Researcher: What is the target, and where on it does the binder sit?

Modeller: It is a CinA C-terminal domain-containing protein from Gammaproteobacteria, and the sequence may be just one domain of it. The binder is a 63-residue minibinder. Its site combines target helices, the loops beside them and a strand edge.

Researcher: Here are the sequences we start from.
Target: MQQILSGSDISGPVQAAVKIGQLLKASGCRVTTAESCTGGWIAQSLTAVPGSSEWFDLGLVTYSNEAKQQYLQVSADTLSRFGAVSEATARQMALGALTAGNADFSMISSGIAGPDGGTADKPVGTVWLAWGVRQGSELTCEAQVYHFDGDREAIRRASVHTALAGLIARLERLQGA
Starting binder: MRTLTIRARRADEAFEAFFDWYAEHYGVSRDDAVEAGNERLQATAVRPDDDDPDYYLYRFTFR

Backbone model:
């Protein structure tokens, strides 16, 4: 087997997490996760890296609207108006995760992994990912919708890979500046 | 860009107060304020209140 284990679905996220750890450690930054449809897989990938406690302190799995409100302080009216799988909710989850973990970065997943739960407007495979950034007191975020193909496992795996890759890109942008 | 600073214990309370303010200030329904407020929001700053550690100051920056 080639030294790079990119052919293994599980090893792919851990390889991204190793890179994340190197970038966070170099900048003295920390990350928090808030996951719904990925069920803790982003956090698992991060914590598989030895020494990750230096840059990863908290990951939340907020699998219900009530948990999003209670632990991420997402507004009830935002959830009522837009639903859990929406830009507005993902953005508030990203801000809430920064605060809950006292972190410099956050990674968010909220989506419909299936096989049930899709609608015409939000079919199975619809996943909102978001990346929160703290700069002093300023909390900002970027959110992006994806439409992943495949079964529940494939949609969740693609969400995890995309969240981790997105954080790498953002960390590299900030360090390159 | 406009800013509004809200003193609250929690971010969800601050968002709800922002929507209340938005509805009153622009003369729209609460539901319309929730939609427009989320769409226009660009940034949030948060820091502890100097006088009471149970409170935070949330500064919303919006279009």
């Amino acid at each position: 087997m080639q030294q790079i284990l990119s052919g293994s679905d599980i090893s792919g996220p851990v390889q991204a997490a190793v890179k994340i750890g190197q970038l966070l450690k170099a900048s003295g930054c920390r990350v928090t996760t808030a996951e719904s449809c990925t069920g803790g897989w982003i956090a698992q990938s991060l914590t598989a890296v030895p020494g990750s406690s230096e840059w990863f302190d908290l990951g939340l799995v907020t699998y219900s609207n009530e948990a999003k409100q209670q632990y991420l302080q997402v507004s009830a009216d935002t959830l009522s108006r837009f639903g859990a799988v929406s830009e507005a909710t993902a953005r508030q989850m990203a801000l809430g995760a920064l605060t809950a973990g006292n972190a410099d970065f956050s990674m968010i997943s909220s989506g419909i992994a299936g096989p049930d739960g899709g609608t015409a407007d939000k079919p199975v495979g619809t996943v909102w990912l978001a990346w929160g950034v703290r700069q002093g007191s300023e909390l900002t975020c970027e959110a992006q919708v994806y439409h992943f193909d495949g079964d529940r496992e494939a949609i969740r795996r693609a969400s995890v890979h995309t969240a981790l890759a997105g954080l790498i890109a953002r960390l590299e942008r900030l360090q390159g500046a | 860009m406009r800013t509004l600073t809200i003193r609250a214990r929690r971010a969800d309370e601050a968002f709800e107060a922002f929507f209340d303010w938005y509805a009153e200030h622009y003369g729209v329904s609460r539901d319309d304020a929730v939609e427009a407020g989320n769409e226009r929001l660009q940034a949030t700053a948060v820091r502890p209140d100097d006088d009471d550690p149970d409170y935070y100051l949330y500064r919303f920056t919006f279009r």
Which parts of the target matter most?

Modeller: On the target, Gln69 to Arg81 runs through helix and loop, with Asp77 and Arg81 supplying opposite charges. Phe82, Ala88, Gln92 and Leu95 add greasier or neutral surface, and Ser137 to Thr140 form a strand edge. The binder meets the first part with two helices and the edge with a strand. All structures here are computed, and every effect on binding comes from a computed interface score, not from an experiment. Whether any of these designs really binds is unknown.

Researcher: Take Asp12Asn first. In the starting design, Asp12 opens helix 1, pairs backbone to backbone with the target's Gln73 and rests against it. I was wondering whether this substitution makes the predicted binder weaker.

Modeller: Yes, much weaker by prediction, so Asp12 stays. The model no longer settles on a reliable placement, so there are no new contacts to read. Asn12 is similar in size but uncharged, so the lost negative charge may matter, although the listed contacts don't show how.

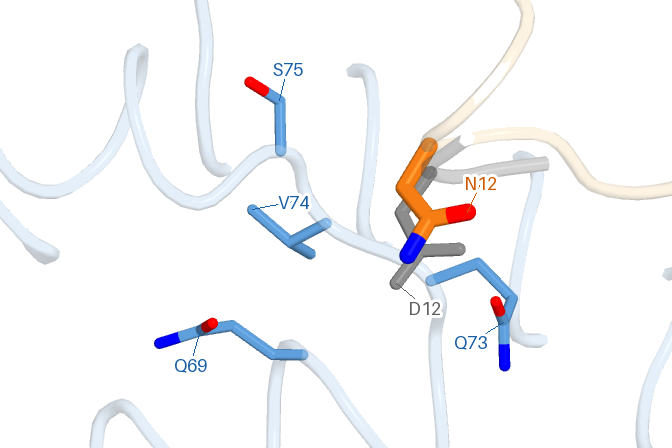
Asp12Asn near the target's Gln69, Gln73, Val74 and Ser75, with the old side chain in gray, the new one in orange and the target's residues in blue. Dashes in these pictures mark polar contacts in a single prediction; a bond that most other predictions lack is treated as absent in the text.

Researcher: Next is Ala43Tyr, on binder strand 2. Ala43 only grazes the target's Glu138, Leu139 and Thr140. Does the substitution weaken or strengthen the predicted association?

Modeller: It weakens it, and the starting design remains the best design so far. Tyr43 finds no lasting contact. Nearby, Thr44 and Val46 lose their backbone pairing with the target's Leu139 and Ser137, while Glu35 leans on Arg81 and Ala45 on Glu138. A likely reason is size: a bulky ring replaces a very small side chain beside the paired strands.

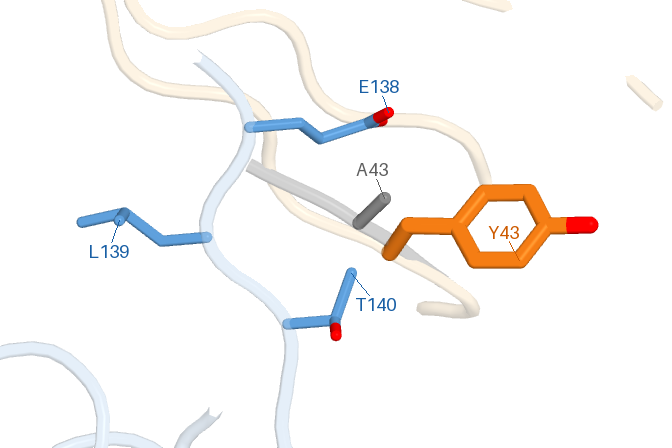
Ala43Tyr beside the target's Glu138, Leu139 and Thr140.

Researcher: Back to helix 1, with Asp12Ser. The old residue is again the aspartate that pairs with and packs against the target's Gln73. Does this one hurt predicted binding?

Modeller: Yes, severely, and Asp12 is kept. Once more the model gives no placement to trust, so the new contacts are unknown. Serine is smaller as well as uncharged. Together with the asparagine candidate, this suggests that a neutral polar group is a poor stand-in for aspartate here.

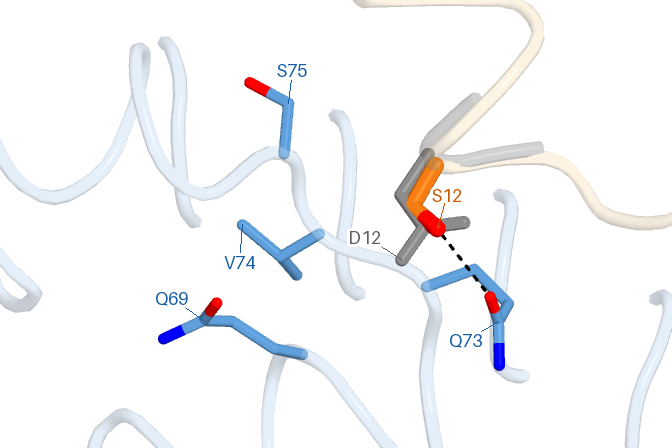
Asp12Ser near the target's Gln69, Gln73, Val74 and Ser75.

Researcher: The next candidate joins two substitutions on helix 2, Arg30Met + Glu35Gln. Arg30 forms a salt bridge with the target's Asp77. Glu35 forms one with the target's Arg81 and also packs against Phe82. Which describes the candidate better: a stronger predicted binder than the best design so far, or a weaker one?

Modeller: A far weaker one, so neither substitution is carried forward. The predicted pose is unreliable, leaving no new contacts to describe. Methionine has no charge to offer Asp77, which may contribute, but the pair can't be separated.

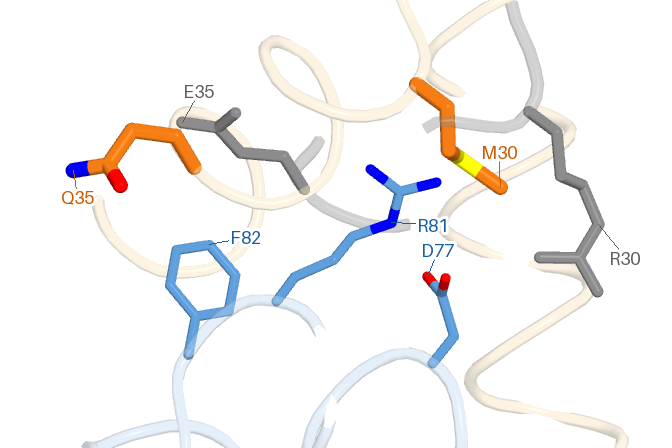
Arg30Met and Glu35Gln near the target's Asp77, Arg81 and Phe82.

Researcher: Consider Arg10Leu + Arg30His. Arg10, in the loop before helix 1, reaches the backbone of the target's Gln69 with its side chain and packs on Gln73. Arg30 holds its salt bridge with Asp77. Does predicted binding get worse or better?

Modeller: Worse, most likely, and both arginines stay. Neither new residue keeps a steady contact, and the binder takes up a different pose. Leucine can't hydrogen-bond through its side chain as Arg10 did, which is one plausible cost. The histidine's share is unknown.

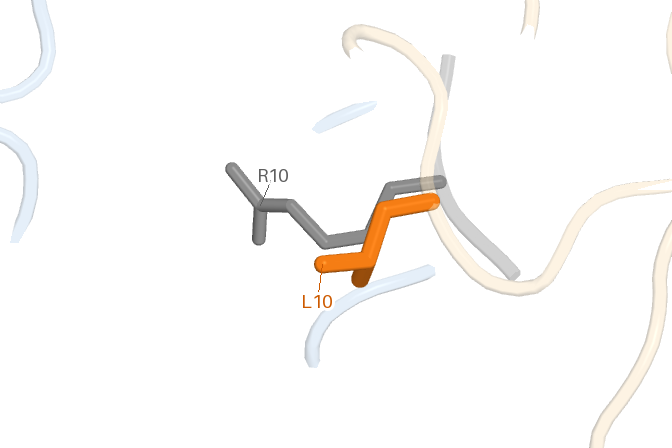
Arg10Leu, with the old binder laid onto the new pose; no target residue is close enough to be drawn.

Researcher: Now two aromatic residues of helix 1 change together, Phe15Val + Phe19Met. Phe15 packs on the target's Gln92, while Phe19 just brushes Ser75, Thr78 and Gln92. How does predicted binding shift, if at all?

Modeller: It shifts sharply downward, so both phenylalanines remain. The pose moves: Val15 now sits against the target's Ile4, and Met19 has no stable partner. Glu16, though unchanged, loses its hydrogen bonds to Ser75 and to the backbone of Ala76 and Asp77. Losing aromatic bulk may loosen helix 1, but which position matters more is open.

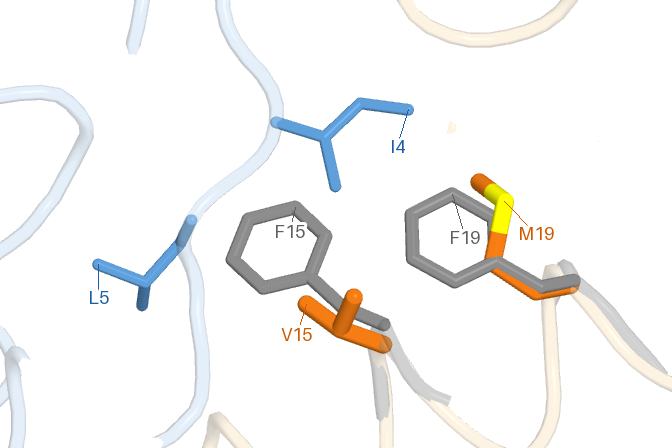
Phe15Val and Phe19Met near the target's Ile4 and Leu5, with the old binder laid onto the new pose.

Researcher: Arg30Lys comes next, alone. The arginine's partner is the target's Asp77, through a salt bridge. Does this substitution make the predicted binder weaker?

Modeller: Not weaker; stronger, by prediction. Arg30Lys is carried forward into the best design so far. Lys30 keeps the salt bridge with Asp77, as expected when one positive charge replaces another. Why lysine should do better than arginine, the contacts don't say.

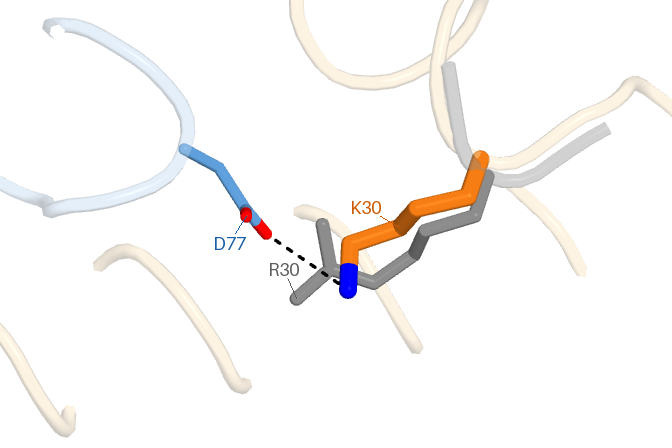
Arg30Lys facing the target's Asp77.

Researcher: With Lys30 in place, try Asp12Gln + Val46Tyr. Asp12 pairs with Gln73 as before. Val46, on strand 2, pairs backbone to backbone with the target's Ser137 and packs on Leu139. Is the predicted association weakened or strengthened?

Modeller: Weakened, and by a wide margin; both old residues stay. The model offers no dependable pose, so neither new residue's contacts can be read. Glutamine is another neutral replacement for Asp12, which fits the earlier failures there, but the large tyrosine could also be to blame.

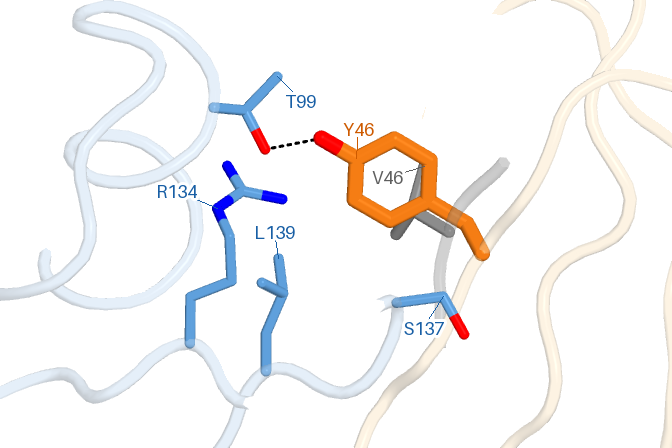
Val46Tyr near the target's Thr99, Arg134, Ser137 and Leu139.

Researcher: Then Glu35Gln + Thr44Phe. Glu35 has its salt bridge with Arg81 and its packing on Phe82. Thr44 pairs with the target's Leu139 through the backbone. Does the combination hurt predicted binding?

Modeller: Yes, badly, and it is set aside. Yet the contacts look respectable: Gln35 hydrogen-bonds to Arg81 and still packs on Phe82, while Phe44 keeps the backbone pairing and adds packing on Leu95 and Leu139. The contacts don't explain the drop, and the two effects can't be split.

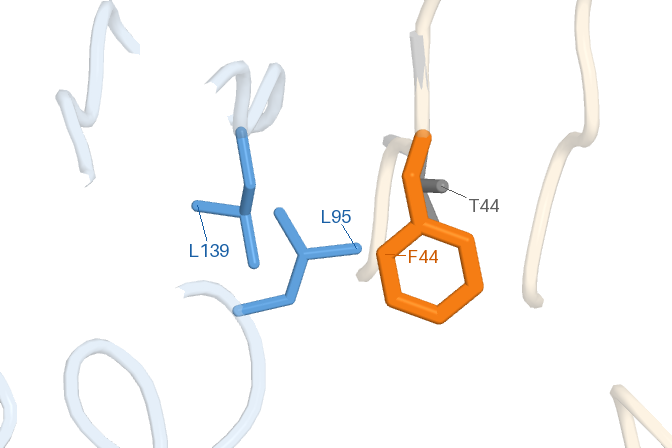
Thr44Phe beside the target's Leu95 and Leu139.

Researcher: Another pair covers the same region, Glu35Ile + Val46Gln. The old residues are the glutamate bridging to Arg81 and packing on Phe82, and the valine pairing with Ser137 and packing on Leu139. Is this a stronger predicted binder than the best design so far, or a weaker one?

Modeller: A stronger one, so both substitutions are carried forward alongside Lys30. Ile35 packs on Arg81 and Phe82. Gln46 keeps the pairing with Ser137 and the packing on Leu139, and adds a hydrogen bond to Thr99. Arg59 also gains a salt bridge with the target's Glu138. Isoleucine's greasy side chain plausibly suits Phe82, though the credit is shared.

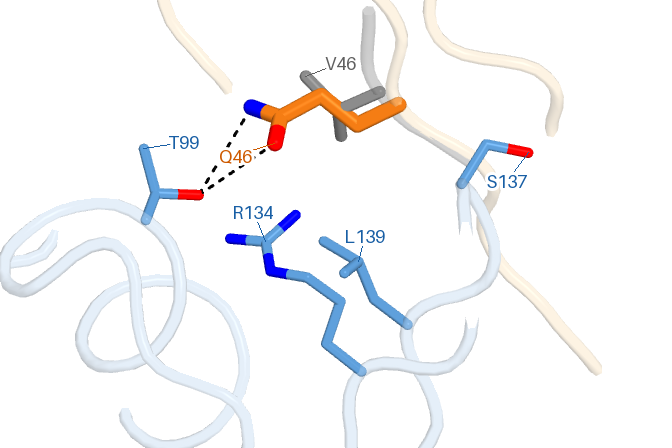
Val46Gln near the target's Thr99, Arg134, Ser137 and Leu139.

Researcher: Look at Asp31Glu, one step along helix 2 from Lys30. Asp31 makes a salt bridge with the target's Arg81. Does predicted binding get worse or better?

Modeller: Most likely neither; it comes out about level, and Asp31 stays. Glu31 barely meets Arg81. The negative charge is kept on a longer side chain, and the weaker contact seems to cost little in the prediction.

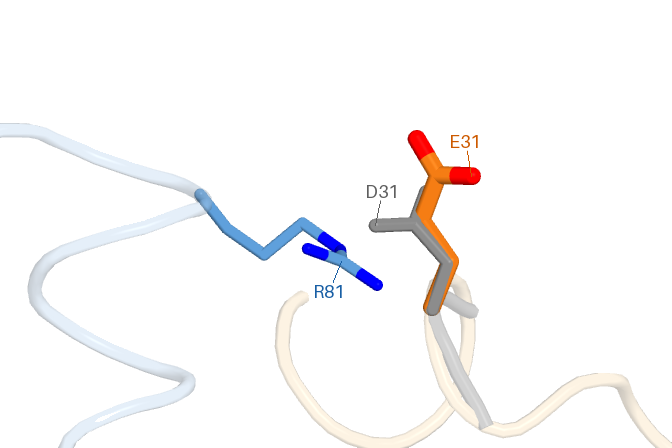
Asp31Glu near the target's Arg81.

Researcher: Now Ala11Leu + Thr44Val. Ala11, at the start of helix 1, hydrogen-bonds to the target's Gln73 through its backbone. Thr44 pairs with Leu139, also through the backbone. How does predicted binding shift?

Modeller: It shifts upward, and both substitutions join the best design so far. Leu11 and Val44 keep those backbone bonds, and Leu11 adds packing on Gln73 and Leu95. Ala43 now packs on Glu138. There are losses too: Gln46's bond to Thr99 and packing on Leu139, and Arg59's salt bridge. The extra greasy surface against Leu95 may outweigh them, but the pair was judged together.

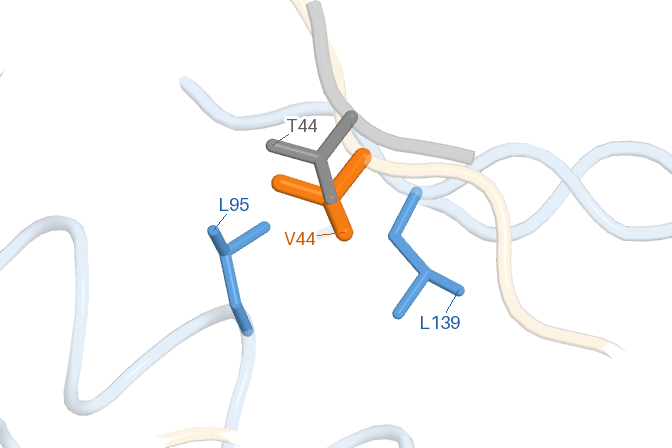
Thr44Val near the target's Leu95 and Leu139.

Researcher: Next, Ile35Leu + Leu41Lys. Ile35 packs on the target's Arg81 and Phe82. Leu41, in the loop after helix 2, only skims Arg91. Does this make the predicted binder weaker?

Modeller: Yes, far weaker, so Ile35 and Leu41 stay. The pose can't be trusted, and no new contacts can be given. Lys41 brings a positive charge near the positive Arg91, a possible source of trouble, but Leu35 may share the blame.

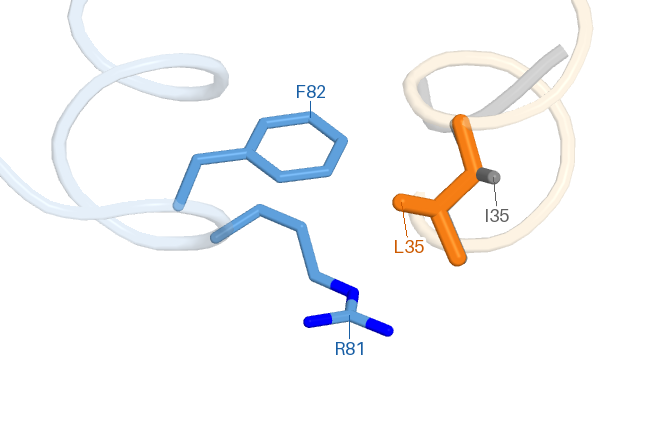
Ile35Leu near the target's Arg81 and Phe82, with the variant laid onto the earlier design's pose.

Researcher: Arg59Met is on strand 3. In the best design so far, Arg59 has only a faint contact with the target's Glu138. Does losing it weaken or strengthen the predicted association?

Modeller: It weakens it greatly, and Arg59 is kept. The binder settles in a different pose, where Met59 only just touches the target's Tyr71. Removing a positive charge near Glu138 could matter, but so faint a contact doesn't account for so large a drop.

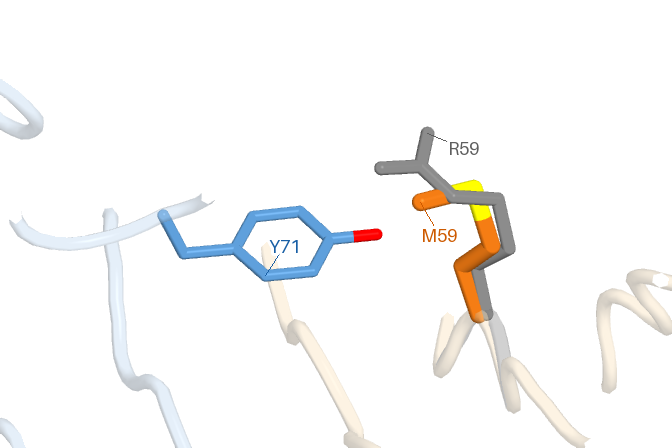
Arg59Met near the target's Tyr71, with the old binder laid onto the new pose.

Researcher: Then Asp12His + Ala45Glu. Asp12 pairs with and packs on Gln73, and Ala45, on strand 2, packs on the target's Ser137. Does this hurt predicted binding?

Modeller: Yes, heavily, and neither substitution is kept. No pose is reliable enough to show new contacts. Histidine again removes the negative charge at position 12, while Glu45 puts a larger, charged group where a small one sat. Either could contribute.

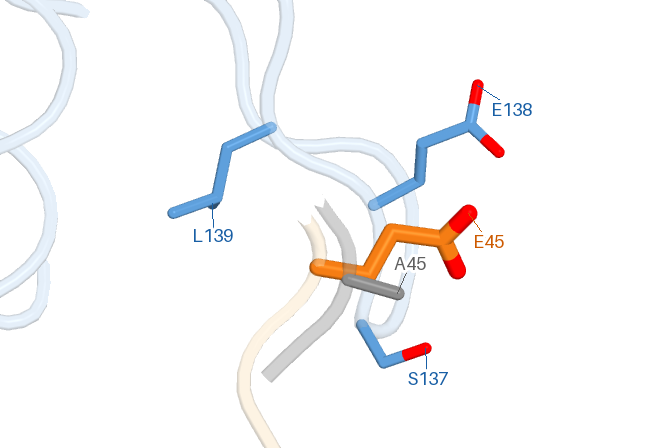
Ala45Glu near the target's Ser137, Glu138 and Leu139, with the variant laid onto the earlier design's pose.

Researcher: What about Lys30Trp? Lys30 holds the salt bridge with Asp77. Is the candidate a stronger predicted binder than the best design so far, or a weaker one?

Modeller: A much weaker one, so Lys30 stays. Trp30 does meet Asp77, with a hydrogen bond and some packing, but it has no positive charge. That loss is the likely reason: contact alone doesn't seem to replace the salt bridge.

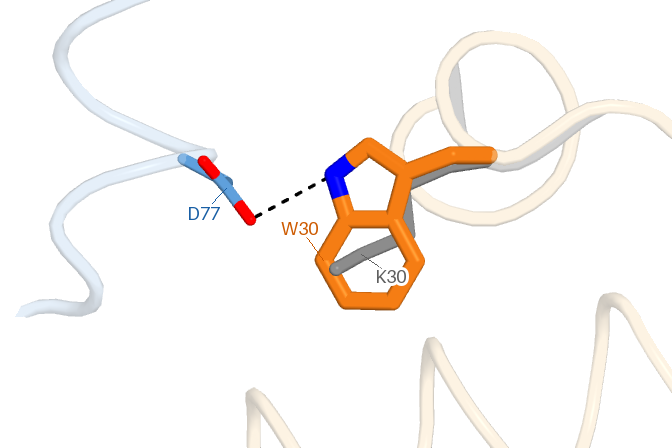
Lys30Trp facing the target's Asp77.

Researcher: And Ile35Val, alone? Ile35 packs on the target's Arg81 and Phe82. Does predicted binding get better or worse?

Modeller: Most likely neither, so Ile35 is retained. Val35 packs on the same two residues. It is slightly smaller but just as greasy and also branched, which probably explains the near tie.

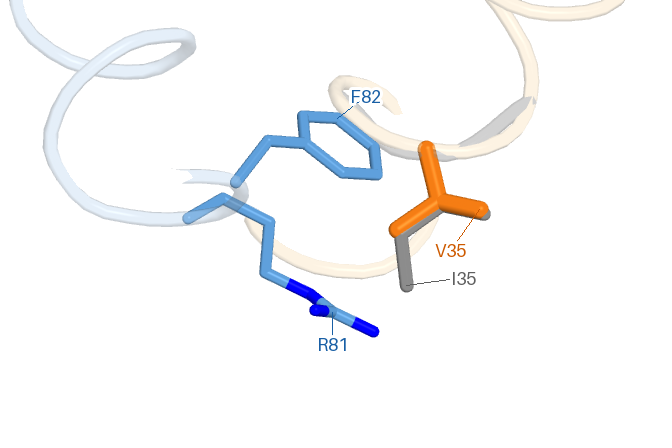
Ile35Val near the target's Arg81 and Phe82.

Researcher: Which design stands at the end?

Modeller: The one carrying Ala11Leu + Arg30Lys + Glu35Ile + Thr44Val + Val46Gln. It is predicted to bind far better than the starting design, with a confidently modelled interface.
Final binder: MRTLTIRARRLDEAFEAFFDWYAEHYGVSKDDAVIAGNERLQAVAQRPDDDDPDYYLYRFTFR

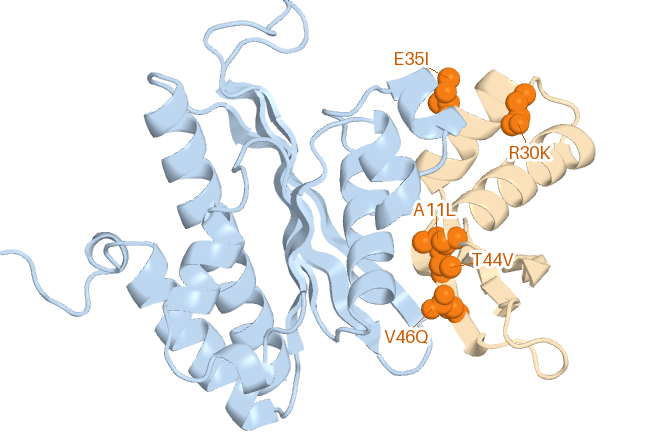
The whole final complex, with the target in pale blue, the binder in pale orange and the side chains that differ from the start as orange spheres.

Researcher: So what does this target want from a binder?

Modeller: The predictions favor an aspartate at position 12, against Gln73. Asparagine and serine each fail alone, and glutamine and histidine fail in pairs. Position 30 needs a positive charge for Asp77: lysine is favored over arginine, and tryptophan fails despite touching the same residue.

At position 35, a branched greasy side chain suits Arg81 and Phe82, with isoleucine and valine nearly equal. Leucine's failure there came with Lys41, so it is less certain.

Along strand 2, the predictions favor keeping the backbone pairing with Ser137 and Leu139. Small Ala43 is preferred to tyrosine. Val44 and Gln46 sit in improved designs, but each arrived with a partner. Leu11 likewise came with Val44, and offers packing on Leu95.

Arg59 is worth keeping, though its contacts don't show why. Arg10, Phe15 and Phe19 also look worth keeping, on evidence from paired substitutions only. What to avoid, then, is neutralizing positions 12 or 30, or crowding the strand at 43. All of this is advice from predictions, still to be tested by experiment.